The binder covers a largely hydrophobic surface on a DUF2358 domain-containing protein from Cyanophyceae. Helices and proline-rich loops line this surface with tryptophan, leucine and methionine side chains, with arginines alongside. The minibinder is 64 residues long and meets it mainly with the second and third of its three helices. Every structure and outcome here is a model's prediction, not an experimental result.

Target sequence: MDILSTLREDYARFPENQTYSIYAEDMTFADPMMRVQGRKQYQDMIHFLATWFQNIRLELHEMEQQGQVIHTRWTMGWTAPLPWRPRVTVTGRSELMVNETGQINRQIDYWDCSRWDLLRQHLPWGA

Starting design: MEFNLSPKEIHDIATKLIEKYLKKIKDEEEKEILEEMKKLLKKYPGSDSSYFLAVLIYLVLAFQ

Predicted structure:
Amino acid sequence: MDILSTLREDYARFPENQTYSIYAEDMTFADPMMRVQGRKQYQDMIHFLATWFQNIRLELHEMEQQGQVIHTRWTMGWTAPLPWRPRVTVTGRSELMVNETGQINRQIDYWDCSRWDLLRQHLPWGA
Amino acid sequence: MEFNLSPKEIHDIATKLIEKYLKKIKDEEEKEILEEMKKLLKKYPGSDSSYFLAVLIYLVLAFQ
Repeated sequence: MDILSTLREDYARFPENQTYSIYAEDMTFADPMMRVQGRKQYQDMIHFLATWFQNIRLELHEMEQQGQVIHTRWTMGWTAPLPWRPRVTVTGRSELMVNETGQINRQIDYWDCSRWDLLRQHLPWGA
Repeated sequence: MEFNLSPKEIHDIATKLIEKYLKKIKDEEEKEILEEMKKLLKKYPGSDSSYFLAVLIYLVLAFQ
């Protein structure tokens, strides 16, 4: 099974049953909030997200490989564990770099929103 | 994961981070967001909600 097909399946079931073997042991991950060094810490991050946030939904919009870089565009939504149960959504994109052994060794996530928009979405100011 | 801070420790850190940012930011909406976060932290002392908010504030403001 190729890496793109594996990623499509992983996105569809995120955060459940991710295929960590497609990631290099020494991979790095970064988004506006976190930086992770190593596949083990990446697994721990996914578990942390699944533990803290409810009703996580990840919708894949685009996936294309250009050379050794896989580009994805997506929207992720979740419900925060607060009394007013805010629904938070982030649209963004990922760059996943594939090394010479066919494993992802670096992933960088970019968010369309600011950190301030993220905080605002958690407040009881909305609808 | 190196997130081993006690609930009191993370709450204190989040409060100090809010105060630090409030002194330097100029955008009024950003100030309003942080002021509301500060109110919410005080409103739910010792609750799971307060703990979650403190962790969120820490990740957004310190972990960058």

At the start, binder helix 2 lays I33, L34 and M37 along the target stretch from W116 to W125, while binder E29 pairs with target R120. From helix 3, F52 reaches among target W52, F53, A80, P81, L82 and H122. Each variant is made from the working design, the best so far, and compared with it. All replacements are in the binder.

I25Y+E30S is a large predicted loss for binding. E30, on helix 2, hydrogen-bonds to target W116 and packs against it, whereas the shorter serine only grazes it. Tyrosine at loop position 25 finds no steady partner, and binder Y21 loses its hold on target R115. Poorer anchoring around W116 is a plausible cause, though the two replacements cannot be separated.

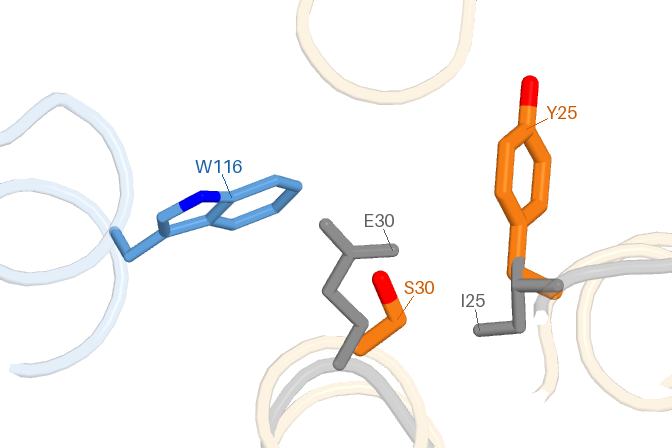
I25Y and E30S near target W116, with the old binder laid onto the new pose; old side chains are gray, new ones orange and target residues blue. Each close-up shows one of several predicted models, with close polar atoms joined by dashes; the text follows the consensus of the predictions, so the two can differ.

Against the target, I33L+S49K is predicted to make a far worse binder. Leucine at 33 keeps isoleucine's contacts with target W116, L119, R120 and L123 but misses W125. Lysine at 49, on helix 3, rests on target P83 as serine does. Binder Y21 also comes away from target R115 and W116, so these modest local changes may disturb how the whole bundle sits.

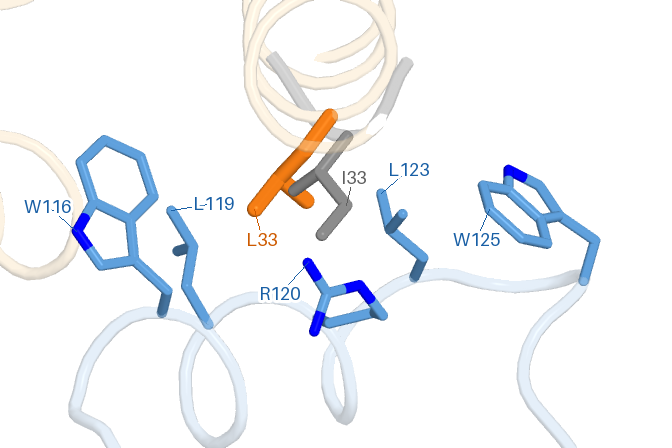
I33L among target W116, L119, R120, L123 and W125.

With E29L+E32Y+E36K, the binder is computed to bind much more weakly than the working design. These helix 2 glutamates supply the salt bridge to target R120 (E29), a glancing contact with W125 (E32) and packing against L123 and W125 (E36). The variant cannot be placed reliably, so its contacts are unknown. Removing so much negative charge near an arginine, and adding a lysine, may be unfavorable.

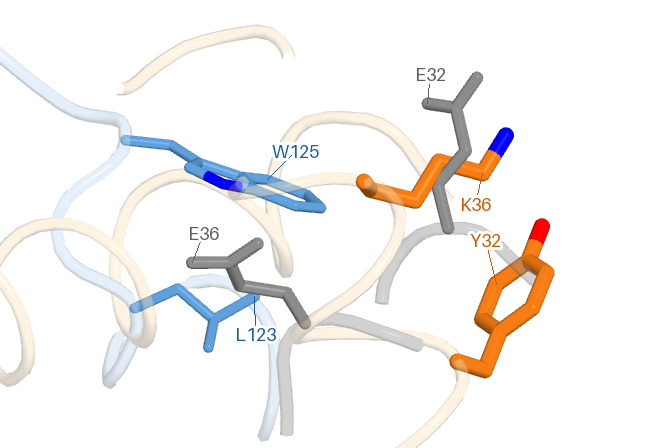
E32Y and E36K with target L123 and W125, the variant laid onto the earlier design's pose.

The L34R+L40F variant is expected to lose much of its affinity. In the working design, helix 2 sets L34 against target W116 and L40 against target W84. Again no dependable pose emerges. Arginine would bring a charge into a hydrophobic contact and phenylalanine would need more room than leucine, so either could be responsible.

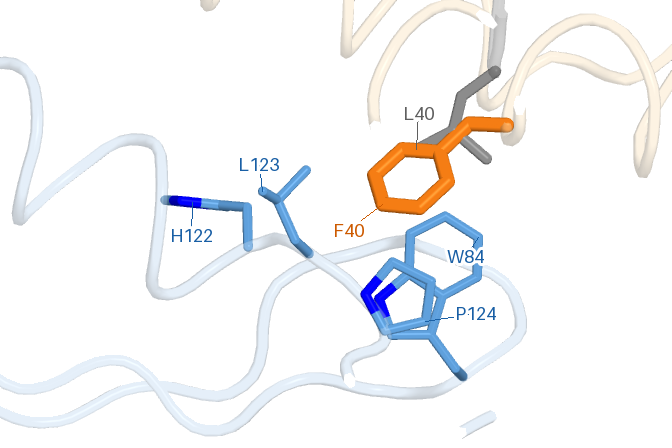
L40F with target W84, H122, L123 and P124.

Y21R+S49N is a loss for modelled binding. Y21, on helix 1, hydrogen-bonds to target R115 and packs against R115 and W116; arginine instead puts a positive charge beside R115. Asparagine at 49 keeps the contact with target P83, adds L82 and hydrogen-bonds to the backbone of P81. The likely reading is that repulsion and lost packing at 21 outweigh anything gained at 49.

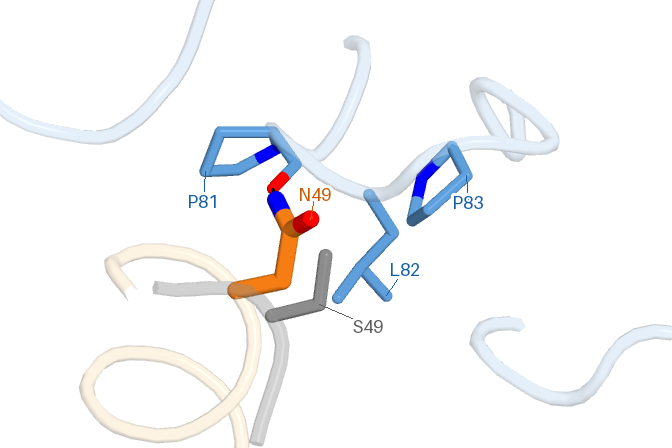
S49N beside target P81, L82 and P83.

M37F+F63N makes for a better binder in the prediction. Phenylalanine at 37, on helix 2, lies against the same target leucines as methionine, L119 and L123, and its broad, rigid ring may cover them better. In the C-terminal loop, F63 only brushes target M33, whereas asparagine hydrogen-bonds to that residue's backbone. Either replacement could account for the gain, and both pass into the working design.

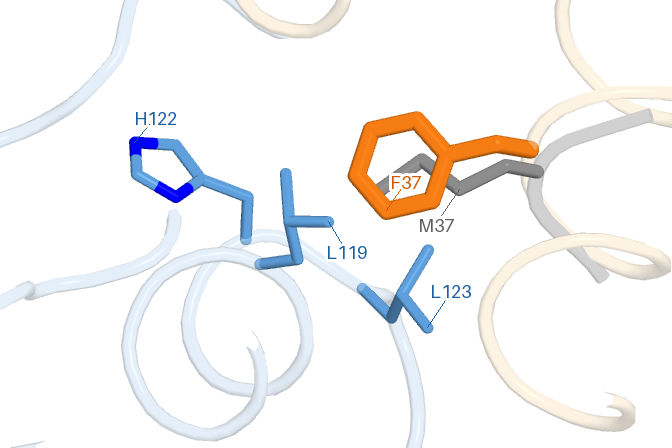
M37F with target L119, H122 and L123.

Y51P+I57R is predicted to bind far more weakly than this new working design. On helix 3, position 51 trades target W52 for P81, and position 57 trades target L119 for F48. The binder shifts: its A54 and V55 pick up contacts, but I33 loses target W125 and F52 loses target F53. Proline lacks the amide hydrogen that helices use, and arginine puts a charge in place of a hydrophobic side chain, so either might unseat this helix.

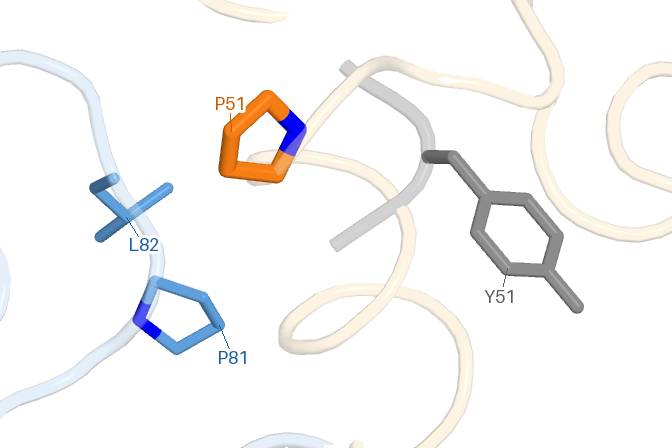
Y51P near target P81 and L82, with the old binder laid onto the new pose.

The S49L+N63Y variant is expected to lose affinity. Leucine at 49 packs against target L82 and P83, which serine only skims in this design. Tyrosine at 63 lies against target M33 and R35 but gives up asparagine's hydrogen bond to the M33 backbone. That bond may be worth more than the added packing, or position 49 may tolerate bulk poorly.

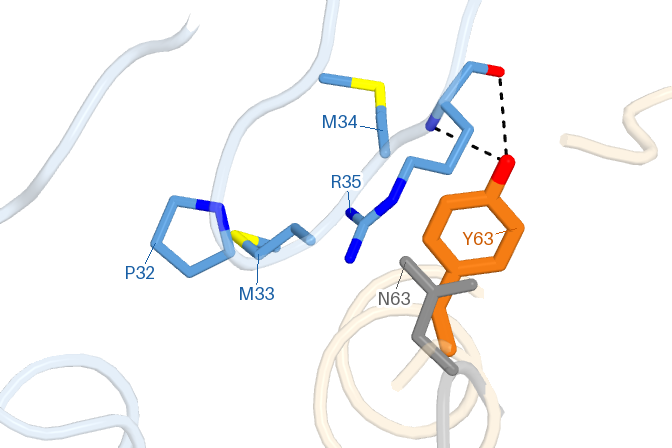
N63Y alongside target P32, M33, M34 and R35.

F37R+L59Y+Q64D is a large computed loss for binding. In the working design, F37 covers target L119 and L123, L59 on helix 3 meets target M33 and M34, and the terminal Q64 leans on target R115. The variant's placement is too uncertain to read contacts from. A charge facing two leucines is a natural suspect, though the other replacements may contribute.

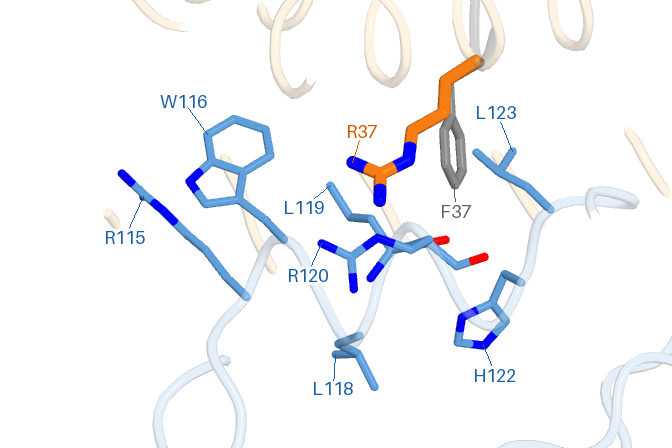
F37R with target R115, W116, L118, L119, R120, H122 and L123, the variant laid onto the earlier design's pose.

Against the target, I33V+L34M+F37E is modelled as a far worse binder. The smaller valine at 33 no longer reaches target W116 or W125, and glutamate at 37 keeps L123 but loses L119. Methionine at 34 still meets W116. Binder E32 settles against target W125, but this apparently cannot make up for a thinner, more polar face on helix 2.

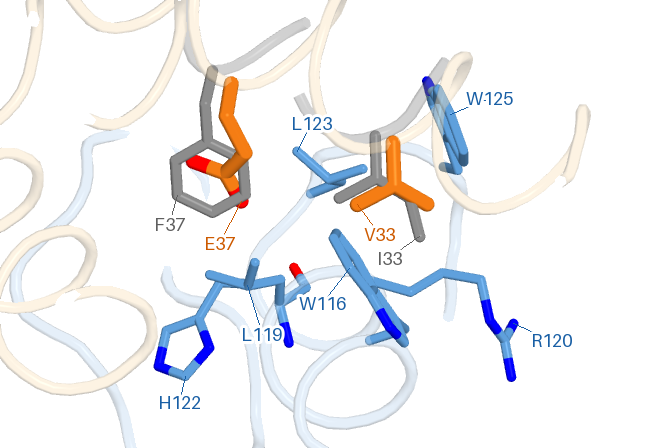
I33V and F37E with target W116, L119, R120, H122, L123 and W125.

With E29V+Q64R, the binder is predicted to bind about as strongly as the working design, which stays as it is. Valine at 29 gives up the salt bridge to target R120 and makes no steady contact. Arginine at 64 leaves target R115 and only grazes M33, M34 and R35. The salt bridge therefore looks dispensable, at least in this combination.

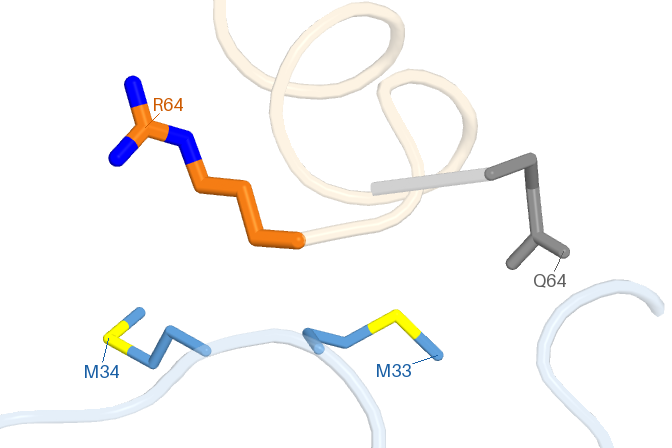
Q64R near target M33 and M34, with the old binder laid onto the new pose.

The E29D+Q64L variant is expected to lose a great deal of affinity. Aspartate keeps the charge at 29 but, being shorter, scarcely reaches target R120. Leucine at 64 leaves target R115 without finding another partner. The previous variant gives up the same interactions at no apparent cost, so the contacts do not explain this result.

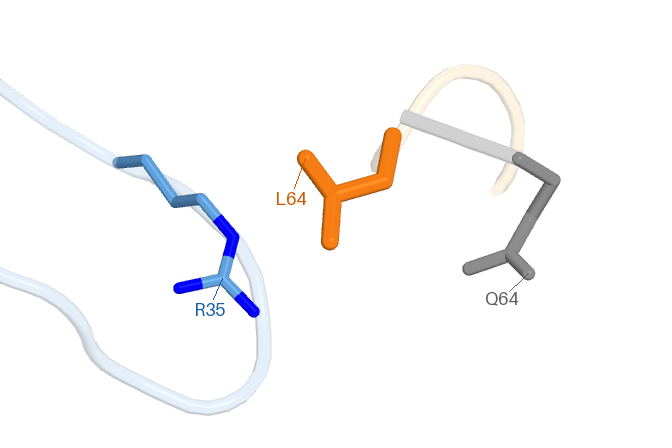
Q64L with target R35, the old binder laid onto the new pose.

F3W+S49A+V60A is a predicted gain for binding. F3, in the N-terminal loop, has no steady partner, whereas the larger tryptophan reaches target D44 and F48 and extends the interface. Alanine at 49 skims target P81, L82 and P83 just as serine does. On helix 3, V60 packs against target M33, R115 and L119; alanine keeps L119 and hydrogen-bonds to R115 through its backbone, perhaps because a smaller side chain allows a closer approach.

Elsewhere, binder D48 gains target W52 and binder L61 gains W116, while binder Y21 loses W116 and binder L56 loses L119. No single replacement can be credited, and all three join the working design.

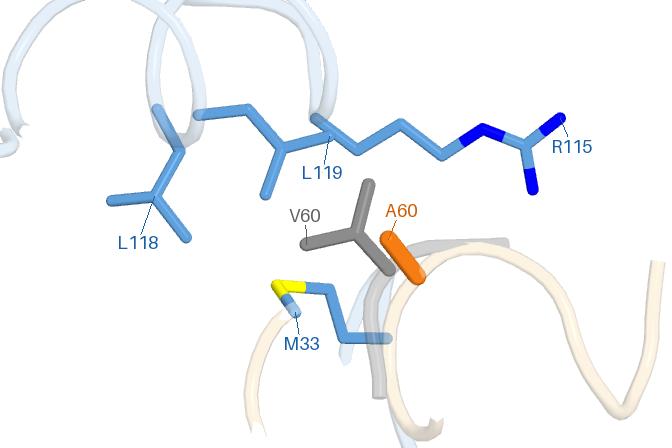
V60A with target M33, R115, L118 and L119.

E29A+F37N+F52M is computed to bind much more weakly than the updated working design. Alanine at 29 drops the salt bridge, asparagine at 37 hardly meets target L119 and L123, and methionine at 52 loses target A80 and H122. Binder I33 also slips off target L123 and W125. Binder A49 gains packing against target L82, and N63 a hydrogen bond to the target M33 backbone, but these seem a poor exchange for two well-seated aromatic rings.

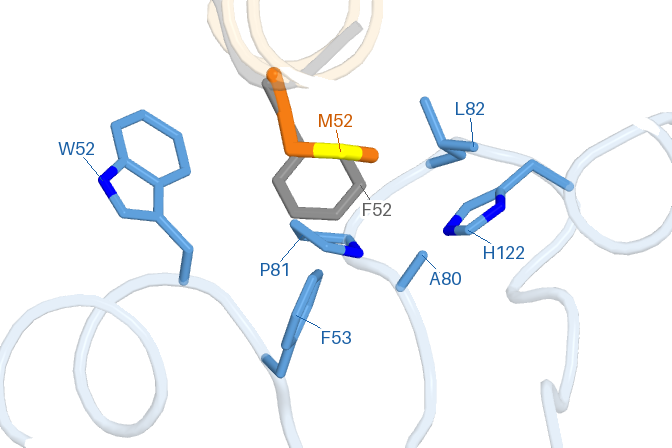
F52M among target W52, F53, A80, P81, L82 and H122.

L56F+L59D is also expected to lose much of its affinity. On helix 3, phenylalanine at 56 keeps target H122 and adds F53 and L119, while aspartate at 59 all but loses target M33 and M34. Neighboring contacts rearrange, with binder W3 losing target F48, I33 losing L119 and F52 trading H122 for F48. The larger ring may displace its neighbors, and a carboxylate is a poor match for methionines.

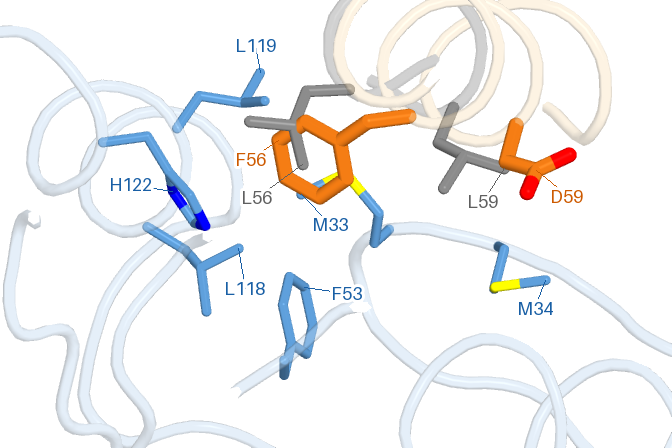
L56F and L59D with target M33, M34, F53, L118, L119 and H122.

L34F+L56S is a large loss for predicted binding. Phenylalanine at 34 reaches target L119 as well as W116, but binder I25 loses its packing against W116, E30 its hydrogen bond to W116, and I33 its contact with L119. Serine at 56 lets go of target H122. Crowding around the tryptophan and a gap beside the histidine could both contribute.

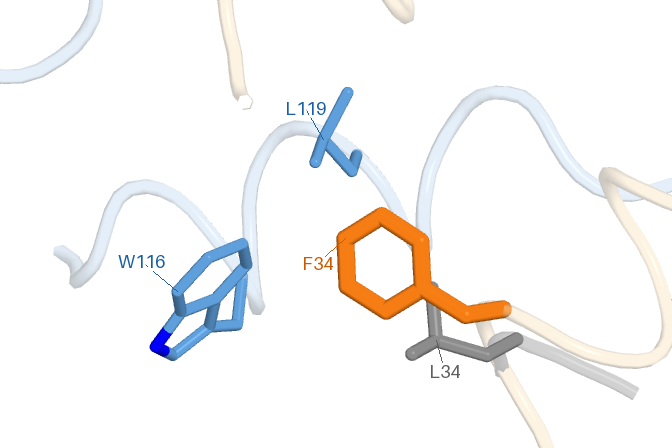
L34F beside target W116 and L119.

Against the target, K24I+Q64L makes for an essentially unchanged binder in the prediction, and it is not carried forward. Position 24, on helix 1, has no steady target contact as either residue. In this working design, Q64 hydrogen-bonds to target R115 and the backbone of P32; leucine forfeits those bonds but still packs against R115, and binder L56 regains target L119. The terminal hydrogen bonds thus appear replaceable here.

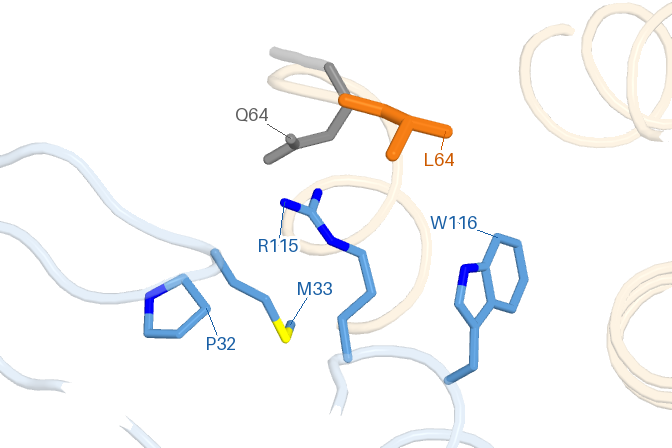
Q64L with target P32, M33, R115 and W116.

The best design overall is the starting sequence with F3W+M37F+S49A+V60A+F63N. It is predicted to bind far better than the start, and its interface is modelled with confidence.

Final design: MEWNLSPKEIHDIATKLIEKYLKKIKDEEEKEILEEFKKLLKKYPGSDASYFLAVLIYLALANQ

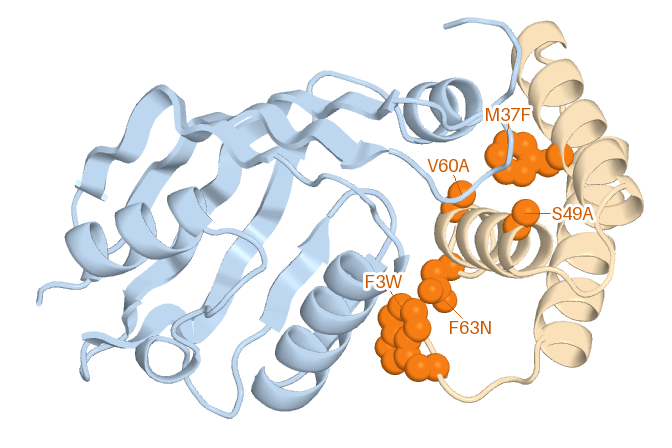
The final complex, with the target pale blue, the binder pale orange and side chains that differ from the start as orange spheres.

The predictions favor a closely fitted hydrophobic face against target W116, L119, L123 and W125. On binder helix 2, that means isoleucine at 33, leucine at 34 and phenylalanine at 37, with E30 hydrogen-bonding to target W116. On helix 3, they favor Y51 against target W52, phenylalanine at 52 between target W52, F53 and H122, and leucines at 56 and 59 facing target H122 and the M33 and M34 pair. Alanines at 49 and 60 do well in combination with a tryptophan at 3 that reaches target F48. Since every variant changes several residues, these individual preferences remain inferences.

The predictions disfavor charged or polar side chains at binder positions 34, 37, 56, 57 and 59, proline at 51, and a positive charge at 21 beside target R115. Extra bulk at 34, 49 or 56 appears only in variants that fare worse, even when it adds contacts. Positions 24, 29 and 64 allow more freedom, although at 29 and 64 this depends on the combination. Above all, the predictions favor additions to the interface that leave binder I33, F37 and F52 fully seated.